Student: The target is a helix-turn-helix domain-containing protein from Serratia.

Target sequence: MNTFRCCINQLAKERGITIKQIAQRIGVSRSTAVRMMNSDALSQSGRQMFAIAVGVTLKDINEICRMIDEMEGDFKKGDNHGH

Starting minibinder: MRERGLSKEARRIARRILKAALDEMFYVREVAREAGLSEEEEDELFEIVIEFAVDALYRLLFDEGIDDSTIEEITERYKAKFRELFRIMRRARR

Structure prediction before any mutation:
Amino acid sequence: MNTFRCCINQLAKERGITIKQIAQRIGVSRSTAVRMMNSDALSQSGRQMFAIAVGVTLKDINEICRMIDEMEGDFKKGDNHGH
Amino acid sequence: MRERGLSKEARRIARRILKAALDEMFYVREVAREAGLSEEEEDELFEIVIEFAVDALYRLLFDEGIDDSTIEEITERYKAKFRELFRIMRRARR
Repeated sequence: MNTFRCCINQLAKERGITIKQIAQRIGVSRSTAVRMMNSDALSQSGRQMFAIAVGVTLKDINEICRMIDEMEGDFKKGDNHGH
Repeated sequence: MRERGLSKEARRIARRILKAALDEMFYVREVAREAGLSEEEEDELFEIVIEFAVDALYRLLFDEGIDDSTIEEITERYKAKFRELFRIMRRARR
């Protein structure tokens, strides 16, 4: 699961912001915005663009994502279990 | 820590419990704003979500044969994590 995409989607939903509106605020096409949100390699400047688009700080969204990743990571060992 | 001793199915269920709790936390924030709930009322709803999630996790770990003291340690750790996350999420909504 891409935690950043999930957080941006939830924040946007809470504020009544569509993915089309996010794309407009960032200055890209809707399909480009979706691709950026799904990317594991989105830069901090790219994340900042989405944070601004939904009305949050980069610091706070990074901390939310970090904490979610930590909680989920505690149970991710299914693929490497046998060891 | 002790999460490594869980079966694959139990790990999947644990992740679903945590995901559901996170979704509910966002929903509590949305409902509280729409309904005009006080901060105190919002905290009450949030604590209900945490307790439900922690209870589900407790039952899962118990069914996996993990001892009560270990389960309590794990569940108290997640309660603390959820409370901290909620605090940051509220700050991010300015």

Every structure and every verdict on binding here comes from prediction, not measurement.

What is the expected affinity change for the mutant with R to L at position 33?

Tutor: None to speak of. The binder's arginine only grazes target E14, whereas leucine rests against it. Binder E30 also gains a salt bridge to target K13, but these contacts bring no clear benefit, so the starting design remains the incumbent.

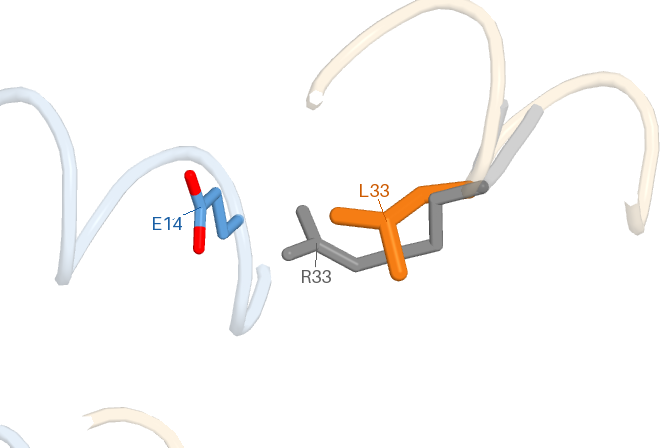
R to L at position 33 beside target E14, with the old side chain gray, the new one orange and the target blue. Only one of the repeated predictions is pictured each time, with dashes for its possible hydrogen bonds; the discussion ignores those that don't recur across predictions.

Student: Does R to L at both positions 29 and 91 strengthen or weaken the complex?

Tutor: It is predicted to weaken it. Binder R29 brushes target E14, and binder R91 forms a salt bridge with target D60. The mutant has no reliable pose, so I can only infer that removing positive charge near these acids hurts.

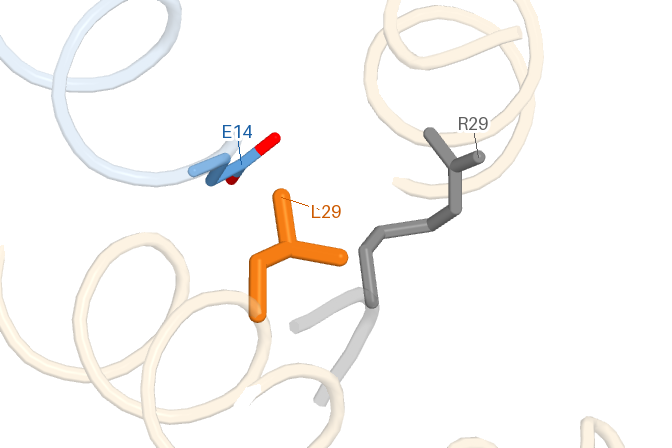
R to L at position 29, beside target E14.

Student: I'm worried L to K at position 22 with L to Y at position 57 might wreck binding. Should I be?

Tutor: Yes, binding is predicted to worsen. Binder L22 sits against target I68, while binder L57 just reaches target F75. Burying a lysine on a hydrophobic surface could be costly, but the mutant's placement is uncertain and neither swap is tested alone.

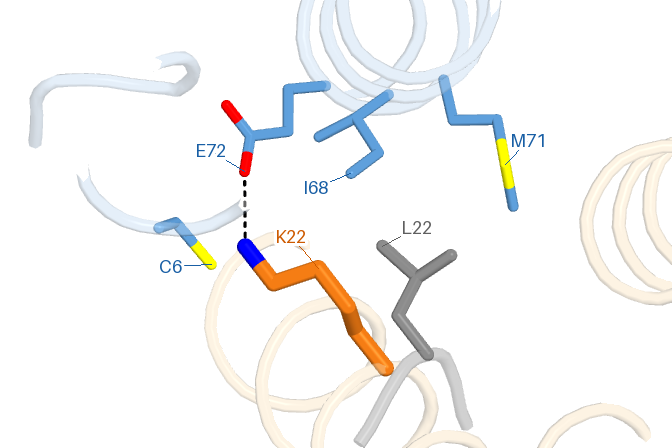
L to K at position 22, among target C6, I68, M71 and E72.

Student: Can the mutant with E to A at position 72 out-bind the incumbent?

Tutor: No, the prediction is a tie. Neither side chain at this spot in the binder's third helix makes a lasting contact with the target.

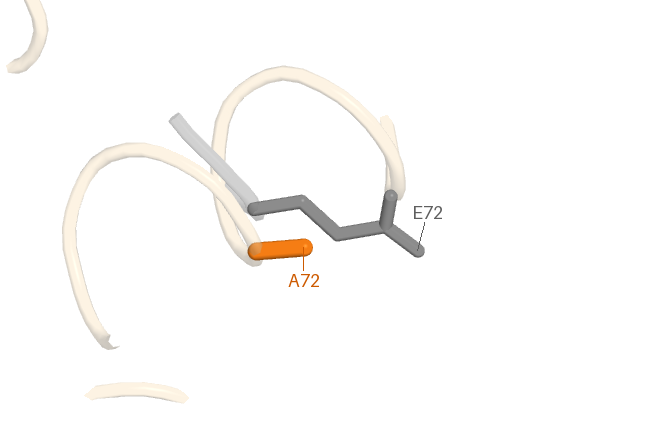
E to A at position 72, with no target residue near enough to draw.

Student: What's the likely effect of K to T at position 81, F to Y at position 82, and R to D at positions 93 and 94?

Tutor: Likely a loss in binding. Binder K81 and F82 both lean on target M71, and the lysine pairs with target D74. The swaps remove that pairing and make the binder more negative near an acidic helix. Either could matter, but there is no dependable pose to check.

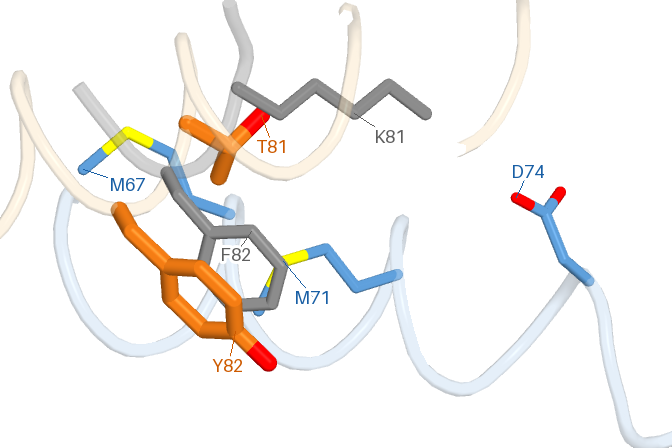
K to T at position 81 and F to Y at position 82, near target M67, M71 and D74.

Student: What affinity change is expected from E to L at position 3 with F to Y at position 26?

Tutor: Hardly any. Leucine removes a negative charge beside target D74, and tyrosine reaches target K13 as well as Q10. However, binder K81 loses its salt bridge to target D74, so gains and losses may cancel.

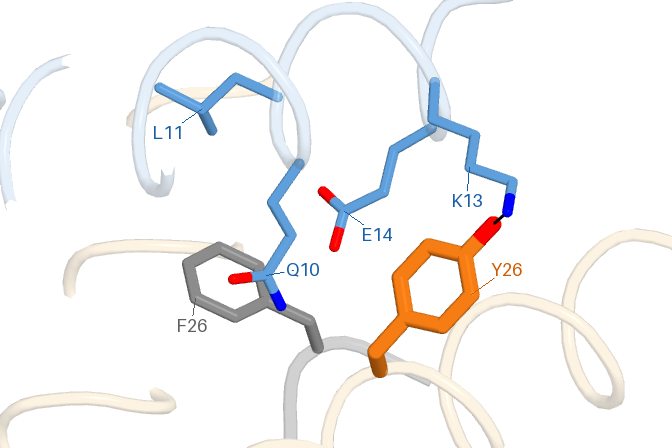
F to Y at position 26, near target Q10, L11, K13 and E14.

Student: Does E to T at position 3 strengthen or weaken the complex?

Tutor: Neither, as modelled. Threonine keeps this loop's contact with target F75 and drops the one with D74. Relieving the charge repulsion there seems to matter little.

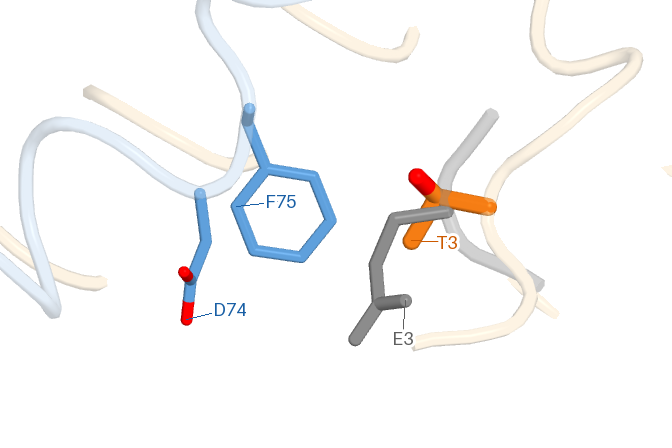
E to T at position 3, beside target D74 and F75.

Student: Should I worry that L to V at position 18, E to R at position 30, Y to F at position 78 and I to V at position 88 might wreck binding?

Tutor: No, they are predicted to enhance it, and this mutant becomes the incumbent. On the binder's first helix, V18 touches target M71, E72 and F75, where leucine meets only F75. Binder R30 hydrogen-bonds to target Q10 and lies along K13 and E14, which glutamate hardly reaches.

On the third helix, binder V88 adds target I64 and M67 to its contact with E63. Binder F78 keeps target M71 but gives up F75 and the hydrogen bond to D74. Broader hydrophobic packing and the new hydrogen bond may explain the gain, though no single swap can claim it.

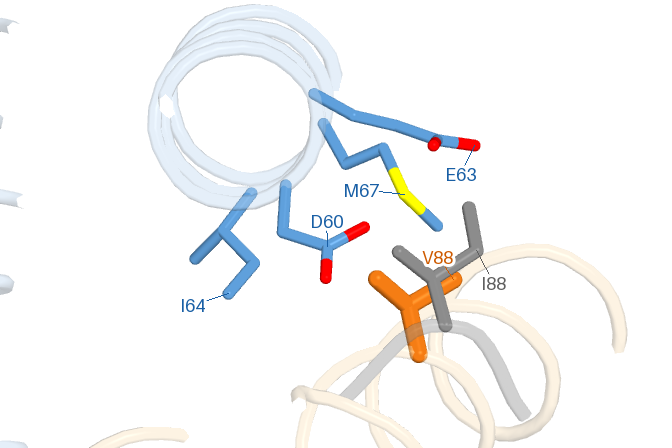
I to V at position 88, among target D60, E63, I64 and M67.

Student: Can the mutant with D to N at position 23 out-bind the incumbent?

Tutor: Yes, the prediction says it can, so it takes over. The aspartate has no stable target contact, whereas asparagine hydrogen-bonds to target Q10. Its neutral amide can both donate and accept hydrogen bonds, which plausibly suits a glutamine partner.

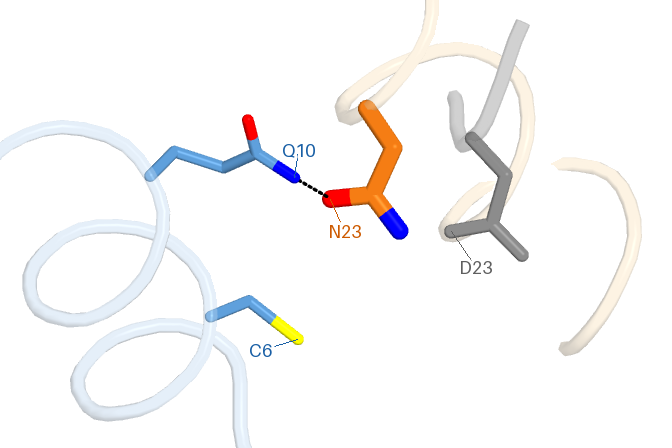
D to N at position 23, near target C6 and Q10.

Student: What's the likely effect of E to D at position 3, F to M at position 26, R to Y at position 30 and F to L at position 82?

Tutor: Likely a large loss in binding. Binder F26 covers target C7, Q10 and L11, but methionine keeps only Q10. Tyrosine forfeits the arginine's hydrogen bond to target Q10, and leucine loses target I68. Binder position 3 has no firm contact either way.

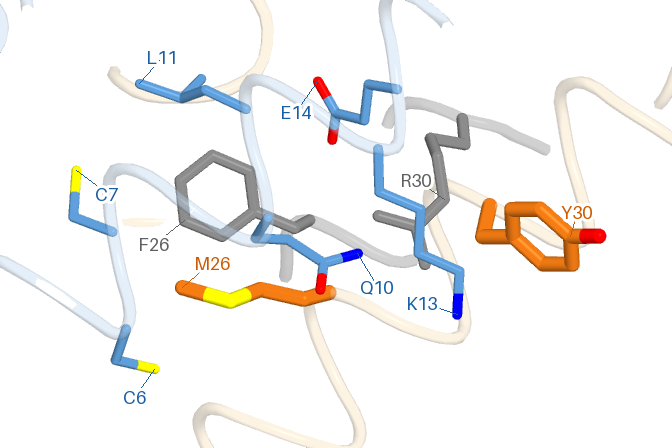
F to M at position 26 and R to Y at position 30, facing target C7, Q10, L11, K13 and E14.

Student: What affinity change is expected from V to Y at position 18, K to S at position 19, R to Y at position 29 and L to W at position 85?

Tutor: A steep decrease. In the incumbent, binder K19 and R29 form salt bridges with target E72 and E14, while binder V18 and L85 nestle around target I68. The swaps remove both charges and may overcrowd the packing, though no trustworthy pose confirms this.

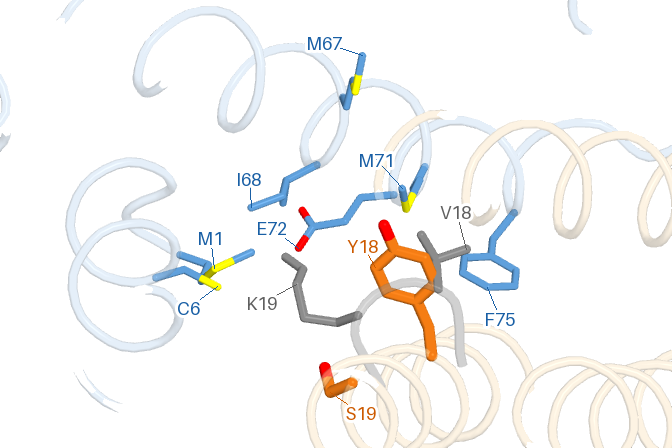
V to Y at position 18 and K to S at position 19, near target M1, C6, I68, M71, E72 and F75.

Student: Does R to L at position 29 alone strengthen or weaken the complex?

Tutor: It weakens the modelled complex greatly. The salt bridge to target E14 disappears, and leucine only skims that residue. As a lone swap, this is good evidence that the charge pair matters.

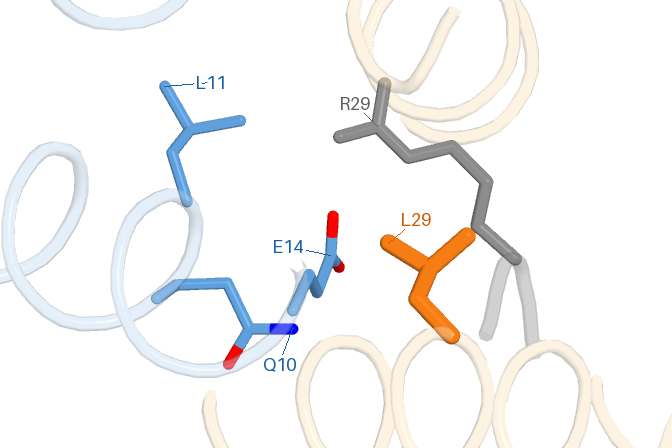
R to L at position 29, near target Q10, L11 and E14.

Student: I'm worried R to E at position 15 with N to H at position 23 might wreck binding. Should I be?

Tutor: Yes, binding is expected to worsen. Glutamate still touches target K76, but loses the arginine's contact with target E72 and its hydrogen bond to the F75 backbone. Histidine loses the hydrogen bond to target Q10. Either loss could contribute.

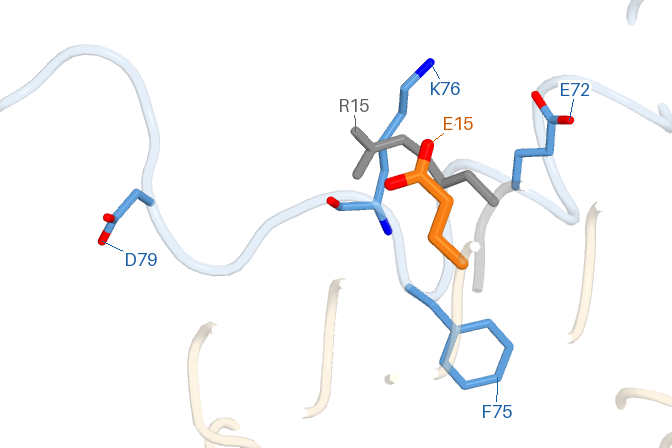
R to E at position 15, near target E72, F75, K76 and D79.

Student: Can the mutant with R to E at position 29 and E to A at position 84 out-bind the incumbent?

Tutor: No, it is predicted to fall far short. The bridge to target E14 is gone again, and glutamate would tend to repel that acid. Alanine also gives up most of the contact with target M67.

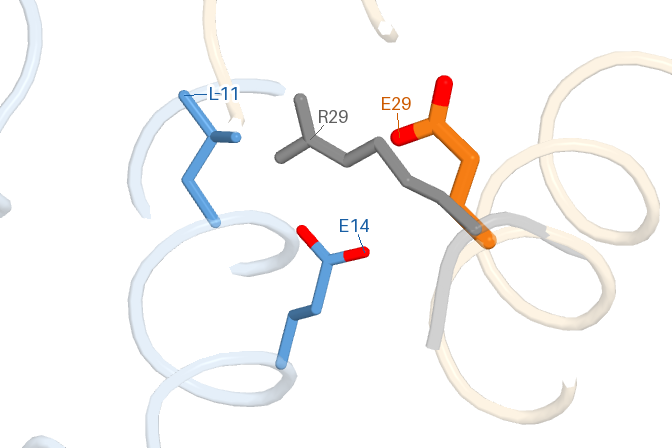
R to E at position 29, near target L11 and E14.

Student: What's the likely effect of F to L at position 82 by itself?

Tutor: Likely no real change, so the incumbent stays. Leucine loses target I68 but holds M71. This suggests that the earlier large loss involving this swap owes more to its companions, probably those at binder positions 26 and 30.

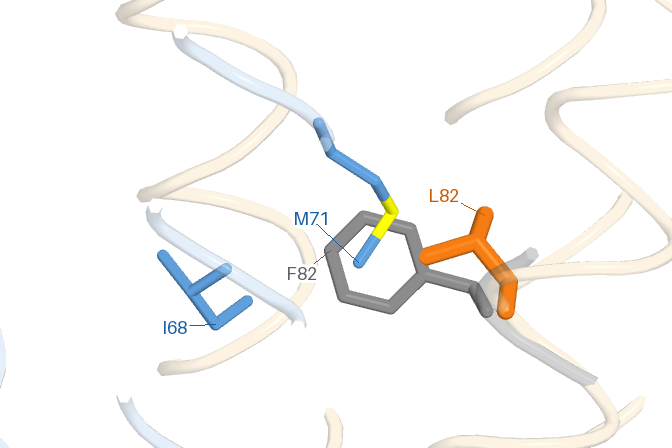
F to L at position 82, beside target I68 and M71.

Student: What affinity change is expected from S to T at position 38 with A to V at position 92?

Tutor: An increase, making this the new incumbent. Both sit in binder loops, and position 38 has no persistent target contact before or after. Alanine meets only target D60, while the bulkier valine also reaches V56. That hydrophobic contact is the likelier cause, although it isn't isolated.

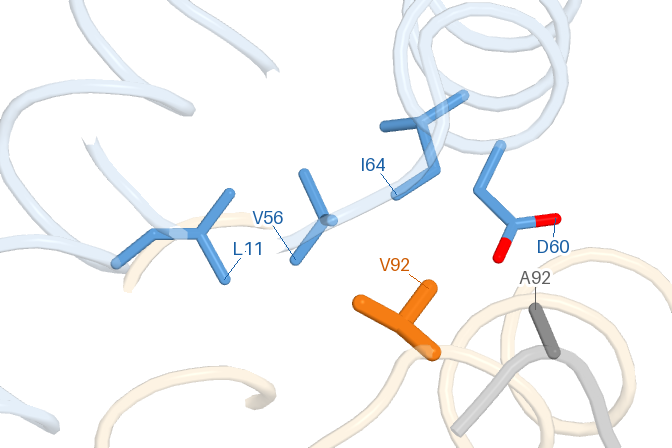
A to V at position 92, among target L11, V56, D60 and I64.

Student: Does M to K at position 1 strengthen or weaken the complex?

Tutor: It is predicted to do neither. The binder's methionine lies against target D74 and F75, and lysine finds no regular partner, so those contacts appear dispensable.

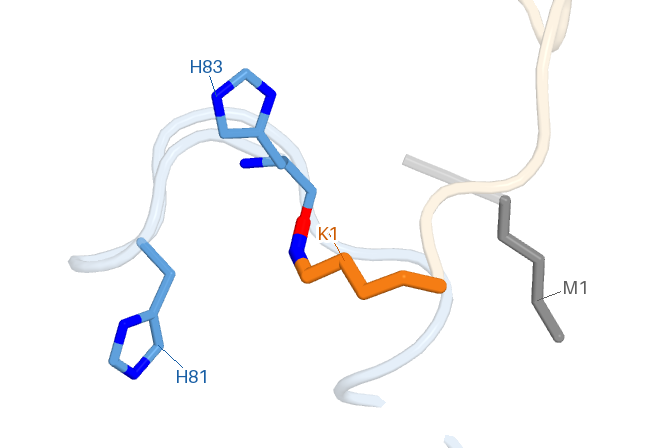
M to K at position 1, with target H81 and H83.

Student: Should I worry that F to S at position 26 with R to D at position 30 might wreck binding?

Tutor: Yes, predicted binding worsens sharply, and the binder shifts on the target. Serine hydrogen-bonds to target Q10 but loses the ring's packing against C7 and L11. Aspartate keeps none of the arginine's contacts and may be repelled by target E14.

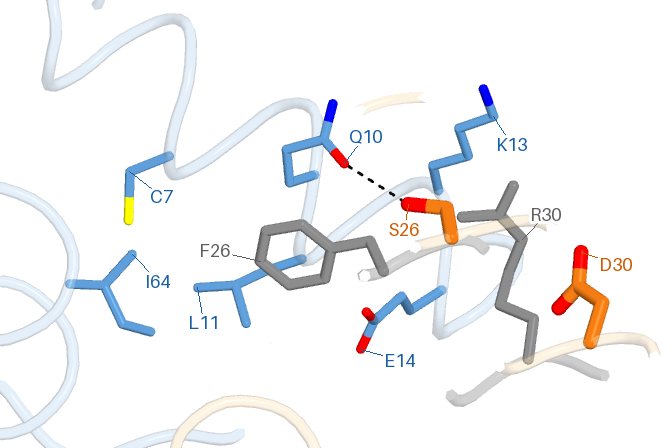
F to S at position 26 and R to D at position 30, near target C7, Q10, L11, K13 and E14.

Student: Which design comes out best overall?

Tutor: This one: MRERGLSKEARRIARRIVKAALNEMFYVRRVAREAGLTEEEEDELFEIVIEFAVDALYRLLFDEGIDDSTIEEITERFKAKFRELFRVMRRVRR

It carries L to V at position 18, D to N at position 23, E to R at position 30, S to T at position 38, Y to F at position 78, I to V at position 88 and A to V at position 92. Its predicted binding is far better than the starting design's, and its interface is modelled with confidence.

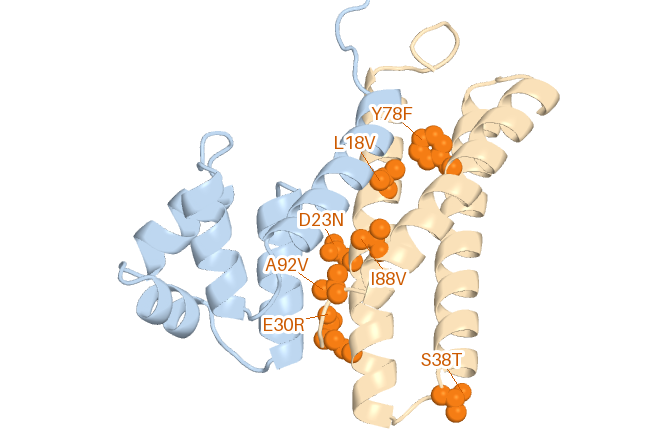
The final complex, with the target pale blue, the binder pale orange and the side chains that differ from the start as orange spheres.

Student: What does this target want from a binder?

Tutor: The predictions favor hydrophobic cover for target I64, M67, I68, M71 and F75, supplied by binder V18, L22, F78, L85, V88 and M89, with F or L at position 82. Binder V92 extends that cover to target V56.

Along the target's first helix, they favor an aromatic ring at binder position 26, hydrogen bonds from binder N23 and R30 to target Q10 and, most clearly, binder R29 paired with target E14. They also lean toward keeping binder R15 and K19 near target E72.

They disfavor losing the arginine at binder position 29. On the weaker evidence of combined swaps, they also argue against acids at binder positions 15 and 30, a charge at 22, a non-aromatic residue at 26 and bulky rings at 18 and 85.